The binder covered a mixed surface on its target, a Knr4/Smi1-like domain-containing protein from Bacteroidota: a helix bearing phenylalanines and glutamates, flanked by loops that offered glycine backbone, a tryptophan and more acidic side chains.

Target sequence: MEIIVECDKRLEELYKFSDSILYLGEPILDSRLENLESQIGFKLPEDFKYILKKHNKFSLAGTEVYGLSENYGGSSLDFVYNFEHFEAEQEMPKPFFPFSPDGQGNHYCLDLSKIKDGLCPVVFWQWDIEYEDLADVEECNTNFLDWIGEVMIEWTLEVYDYDGSEK

Starting minibinder, 86 residues: GLKIKYSKSIPEEHIEELAKEVKKLFGKEADYLSIALKLAAKKGGVQINIFNSRTQGAFPDFFKYSEDKEEFIKNAKEPLEKYKNQ

This is the structural model for those sequences.
Amino acid sequence: MEIIVECDKRLEELYKFSDSILYLGEPILDSRLENLESQIGFKLPEDFKYILKKHNKFSLAGTEVYGLSENYGGSSLDFVYNFEHFEAEQEMPKPFFPFSPDGQGNHYCLDLSKIKDGLCPVVFWQWDIEYEDLADVEECNTNFLDWIGEVMIEWTLEVYDYDGSEK
Amino acid sequence: GLKIKYSKSIPEEHIEELAKEVKKLFGKEADYLSIALKLAAKKGGVQINIFNSRTQGAFPDFFKYSEDKEEFIKNAKEPLEKYKNQ
């Protein structure tokens, strides 16, 4: 209940942006996310599932959260997970769930090994760094909602106003 | 200018030709593009990430890898043209 209230508050802030820079995908069924959880062998955090279920893929300016669809091809959550965990030369740790690209081949990921009370931290995985210790992977945000607030919203406001005009 | 970061297993002549094609396709806009090419370990495909520093937009996609330079460029142009036409 408390997580849902916080999700709705964050969505209300996101909805303030003009549709000239805000994209919100259509809802998807719970069963799609349940199937994804089964495929990856981990539960997803509640804030991520609630928001993605309402908006399957969404973006603000240049910041995108992947959706789950056969129509999204190489930018679908399941495709990206499979590439990063089974195809990439440096494979992500299994509990890292990539959800947003940085444009340089790196990904913001949920660290599913640290789910507590329906939330987990966000880490930043760099594909071309040879990590000696997984503790060296940068922890960016305490949860997905915090990531939306900072990386998606605050960083966009450094360049754009809510009406979509550049500052 | 145009920046391309790529897996070392991709031949440099493929990257040099790709850079020429990107500049041709995008003209002056190419100066704002950063492209990352991540080759799969079994060389089946390439994850491509296109980033535009002017719009701060990221565009991730995928194309089939080829050792043959002409085929590599043909395949890489598909996501580039998709990005251009969005």

Binder K38 lay against target F83 and W127, formed a salt bridge with E84 and hydrogen-bonded to the G105 backbone. Binder F62 met target F79 and F83, while binder N49 and F51 rested on the target's G103 loop. All structures and binding outcomes here were computed, and none was measured in an experiment. Each trial mutated the baseline, meaning the best binder up to that point.

## Trial 1: Q47M, Q56H, D61S

With Q47M, Q56H and D61S, the design ranked about level with the baseline, which stayed in place. On strand 3, M47 exchanged glutamine's hydrogen bond to target E84 for nonpolar contact with F79 and V80, possibly an even trade. On strand 4, H56 settled against target V159, and S61 lost a marginal contact with target G74.

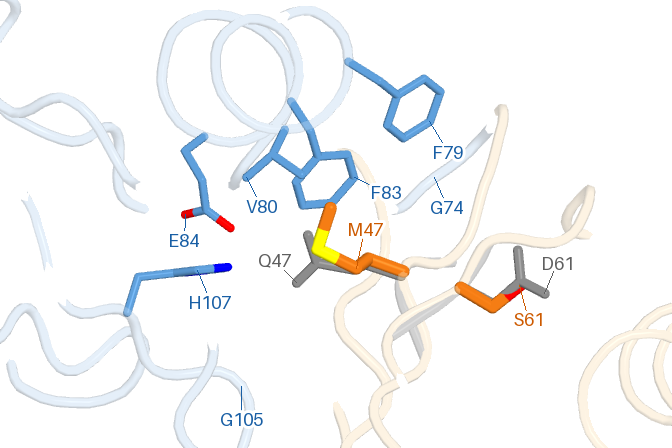
Q47M and D61S near target G74, F79, F83 and E84, with old side chains gray, new ones orange and target residues blue. Here and below, any dashes link polar atoms that lie close in one sampled model; the description keeps to bonds found in a majority of the models.

## Trial 2: K38W, F51H

K38W with F51H was predicted to bind far more weakly. The binder could not be placed reliably, so its new contacts were unknown. Tryptophan on strand 2 could not have reproduced lysine's salt bridge to target E84, a plausible cause, although F51H may have contributed.

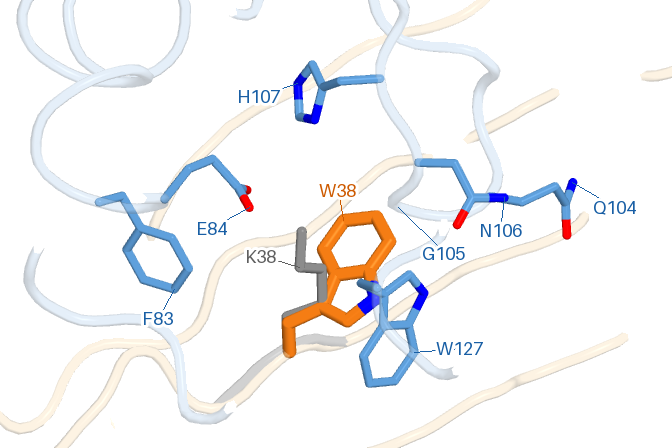
K38W laid onto the baseline pose, near target F83, E84, G105 and W127.

## Trial 3: F51Y

F51Y left the ranking essentially unchanged and was not adopted. Either ring on strand 3 lay against target G103, where the absence of a side chain exposes flat backbone. The added hydroxyl apparently offered little.

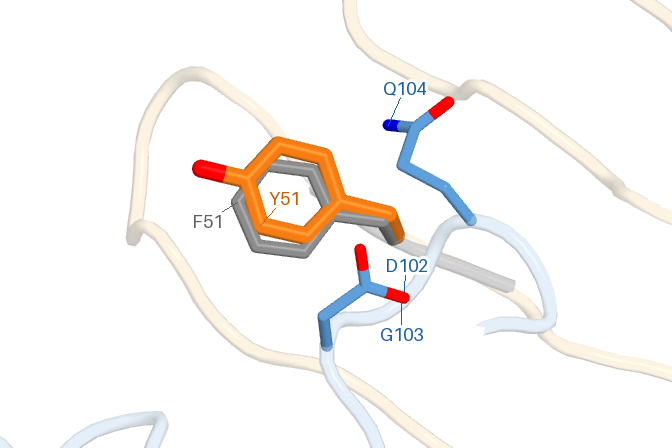
F51Y beside target D102, G103 and Q104.

## Trial 4: A36S, D61N

The pair A36S and D61N ranked lower. A36 on strand 2 had rested on target Q104, while binder D61 only grazed target G74. Serine may have been too polar for that small contact, but without a trustworthy pose the cause remained open.

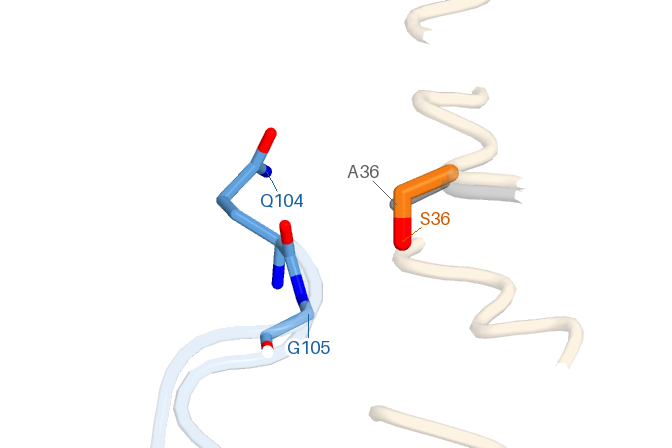
A36S beside target Q104 and G105.

## Trial 5: K38F

K38F alone was predicted to impair binding severely, and no dependable pose emerged. A phenyl ring might seem suited to target F83 and W127, but lysine had already reached both while also bonding to target E84 and the G105 backbone. With trial 2, this suggested that the site needed a slender chain with a positive tip.

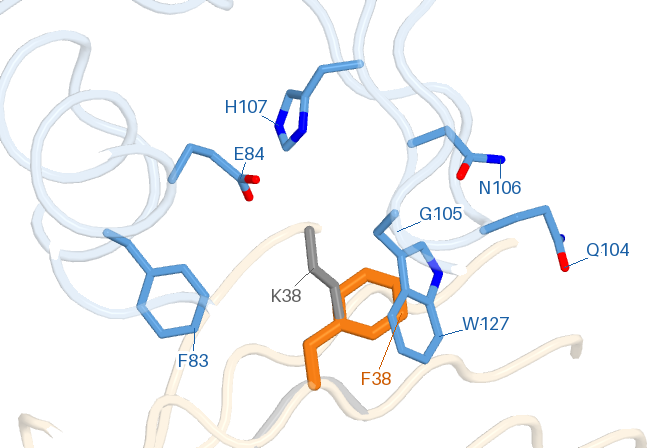
K38F laid onto the baseline pose, among target F83, E84, G105 and W127.

## Trial 6: G45Y, P60M

Combining G45Y and P60M gave a design that ranked far higher and became the baseline. Glycine on strand 3 had made no lasting contact, whereas Y45 leaned on target F83 and hydrogen-bonded to E87, matching both the aromatic and acidic character of the helix. On strand 4, M60 kept proline's contacts with target Y66 and P101 and added S75.

Binder I50 and F51 also gained backbone hydrogen bonds with target G103, while binder A41 lost contact with target E89. Removing proline may have helped the strands settle, but neither mutation was tested alone.

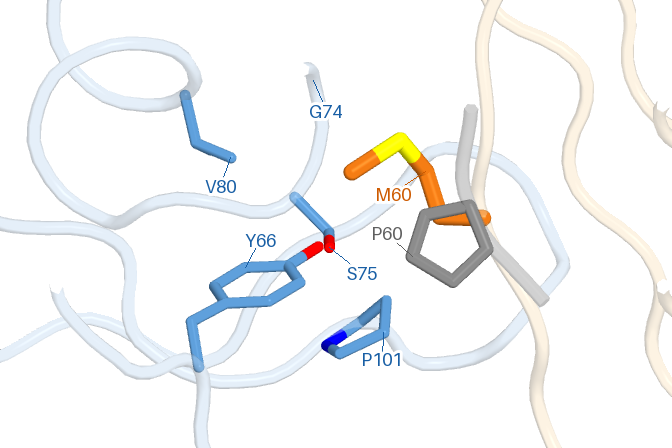
P60M with target Y66, S75 and P101.

## Trial 7: S7R, F62L

S7R together with F62L ranked far lower. Loop residue R7 gained a salt bridge to target E89, but L62 on strand 4 retained only target F83, losing G74 and F79. The binder shifted, separating its Y45 from target F83 and breaking the hydrogen bond between its Q47 and target E84. Either mutation could have driven the move, and the new contacts apparently did not repay the losses.

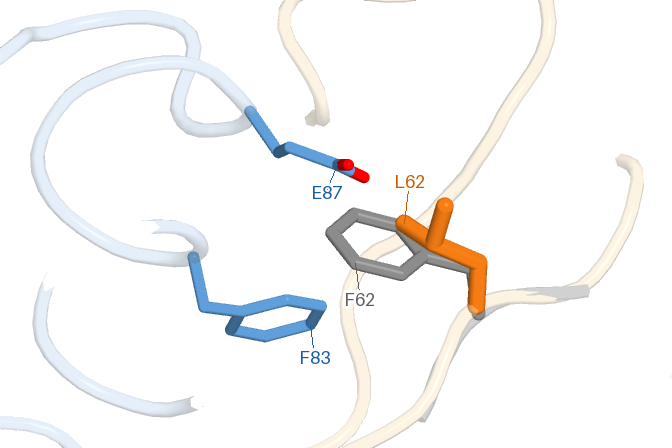
F62L near target F83 and E87, with the old binder laid onto the new pose.

## Trial 8: K5N

The single mutation K5N was predicted to improve binding and was carried forward. On strand 1, lysine had contacted target W127 and formed a salt bridge with D128; asparagine made just a hydrogen bond to D128. Binder Y45 also lost contact with target F83. These changes did not explain the gain.

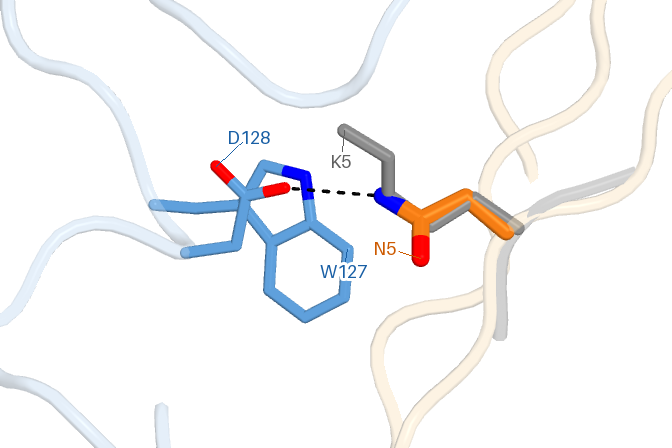
K5N beside target W127 and D128.

## Trial 9: Q47N, Q56R, F62M

Much weaker binding was predicted for Q47N, Q56R and F62M, which yielded no reliable pose. Binder Q47 had engaged target F83 and E84, Q56 had touched target V159, and F62 had covered target G74, F79 and F83. A shorter amide and a missing ring may have loosened the hold on the helix, though the three effects could not be separated.

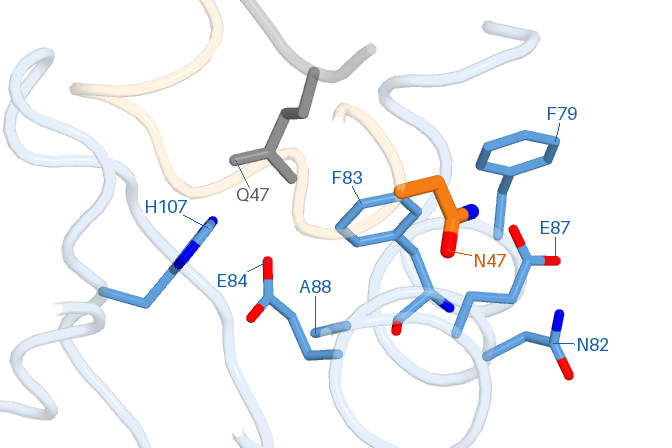
Q47N laid onto the baseline pose, near target F79, F83 and E84.

## Trial 10: K38R, A40F, F62Y

The variant carrying K38R, A40F and F62Y ranked far below the baseline. R38 preserved lysine's contacts, and F40 on strand 2 pressed against target F83, E87 and A88, where alanine had hardly reached. However, Y62 lost target G74 and F79, binder Q47 lost target F83 and E84, and binder A41 lost its backbone bond to target E87. The added bulk may have crowded the helix.

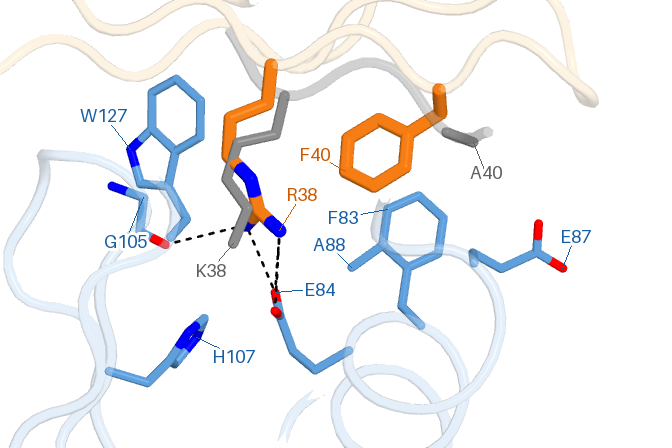
K38R and A40F among target F83, E84, E87 and W127.

## Trial 11: N5K, K43Y, E81K

With N5K, K43Y and E81K, the design was predicted to bind more tightly and replaced the baseline. Restored K5 regained target W127 and the D128 salt bridge. Loop residue Y43 lay against target E87, where lysine had found no steady partner, while position 81 on binder helix 3 stayed out of contact.

Binder S7 and K8 now engaged target E89, and K8 paired with target E130, although some contacts, including binder A41's backbone bond, disappeared. Since N5K reversed an earlier gain, the benefit may have come from the other mutations or from the combination.

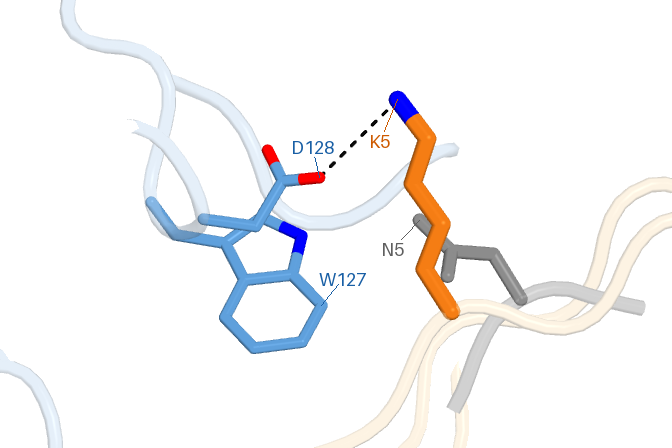
N5K beside target W127 and D128.

## Trial 12: F51Q, A58R

F51Q plus A58R was predicted to impair binding. Q51 gave up the ring's contact with target G103 for hydrogen bonds to Q104 and the D102 backbone. R58 on strand 4 reached the target P101 backbone, D102 and G103, where alanine had only brushed G103. Meanwhile binder S7, K8 and S9 lost contacts with target E89, so local gains perhaps came at a greater cost elsewhere.

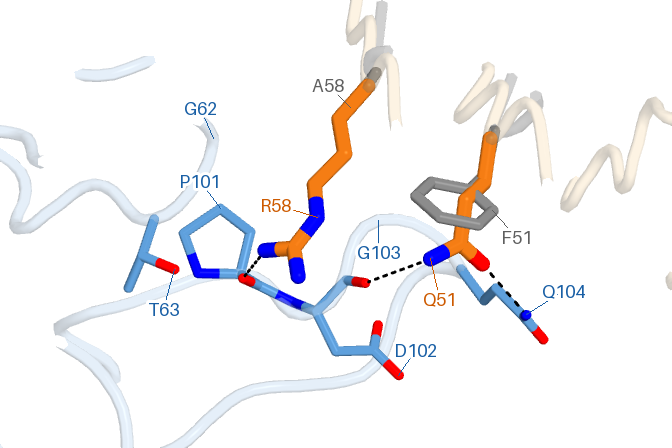
F51Q and A58R along target P101, D102, G103 and Q104.

## Trial 13: L37I, Q47M, F62M

Together, L37I, Q47M and F62M ranked lower. Position 37 on strand 2 still only grazed target W127, and M47 retained target F83, but M62 kept target F79 while losing G74. Because Q47M had been tolerated in trial 1, the missing ring was the likelier cause, though it was not isolated.

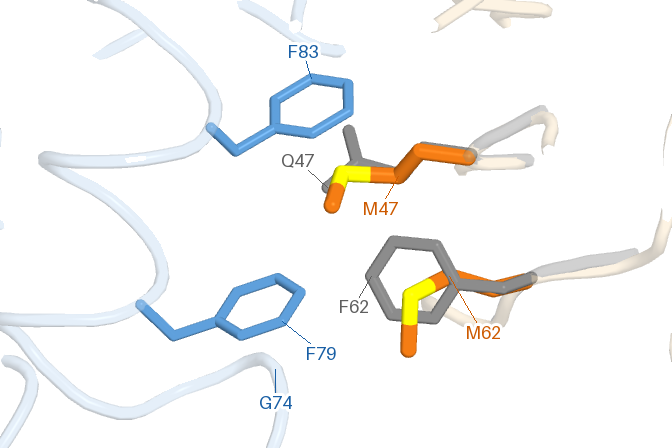
F62M and Q47M with target G74, F79 and F83.

## Trial 14: Y43G

On its own, Y43G was predicted to weaken binding greatly. Tyrosine's contact with target E87 vanished, and binder S7 and K8 lost contacts with target E89, even as some older contacts returned. This supported a role for Y43 in trial 11, although glycine may also have made the loop too flexible.

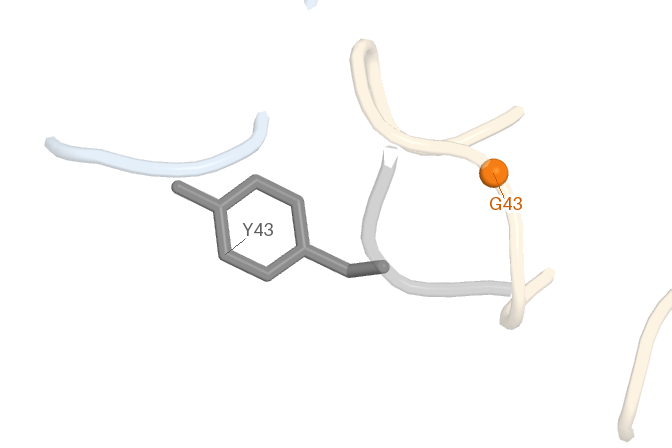
Y43G, with the old binder laid onto the new pose and no target residue near enough to draw.

## Trial 15: A36M, L37F

A36M with L37F ranked far lower. M36 extended alanine's contact with target W127 to Q104 and G105, while F37 made no stable contact. The binder moved, and its S7 and K8 again lost contacts with target E89. Larger side chains on strand 2 may have forced a poorer overall fit.

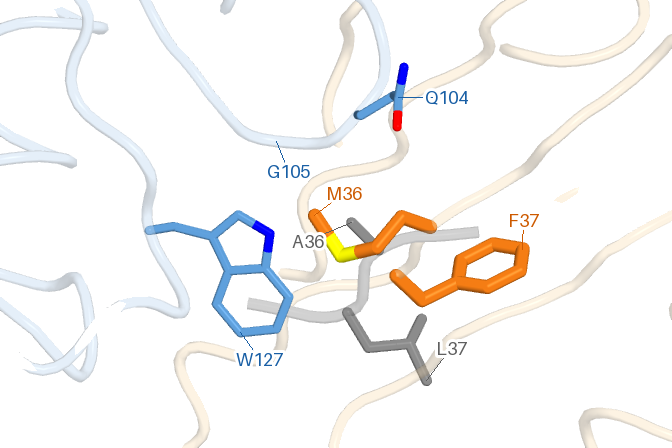
A36M and L37F near target Q104, G105 and W127.

## What the predictions favored

The best design came from trial 11. It ranked far above the start, had a confidently predicted interface, and carried K43Y, G45Y, P60M and E81K.

Final sequence: GLKIKYSKSIPEEHIEELAKEVKKLFGKEADYLSIALKLAAKYGYVQINIFNSRTQGAFMDFFKYSEDKEEFIKNAKEPLKKYKNQ

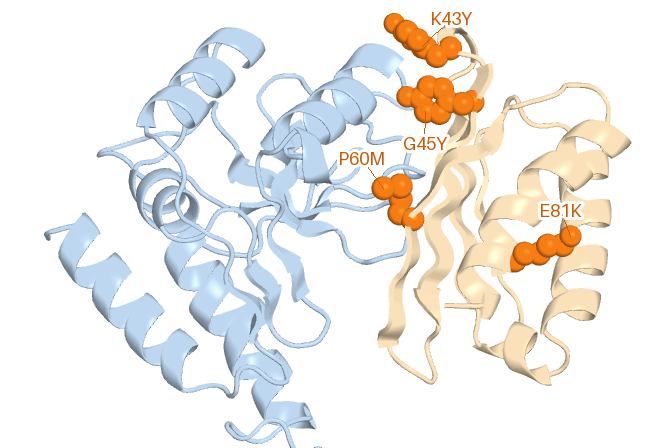
The final complex, with the target pale blue, the binder pale orange and side chains that differ from the start as orange spheres.

The predictions favored lysine at binder position 38, bridging target E84 and the G105 backbone, and aromatic residues along the target helix: Y43 against target E87, Y45 spanning target F83 and E87, and F62 over target G74 and F79. Methionine at 60 was favored alongside Y45. Position 51 accepted phenylalanine or tyrosine against target G103, and position 5 could meet target D128 with lysine or asparagine. Small alanines remained at 36 and 40, with glutamine at 47 against target F83.

The predictions argued against aromatics at 38 and glycine at 43. Less directly, since these mutations came in combinations, they discouraged replacing F62, enlarging strand 2 residues or disturbing the contacts of binder residues 7 to 9 with target E89. A new local contact often failed to compensate for those lost across the rest of the interface.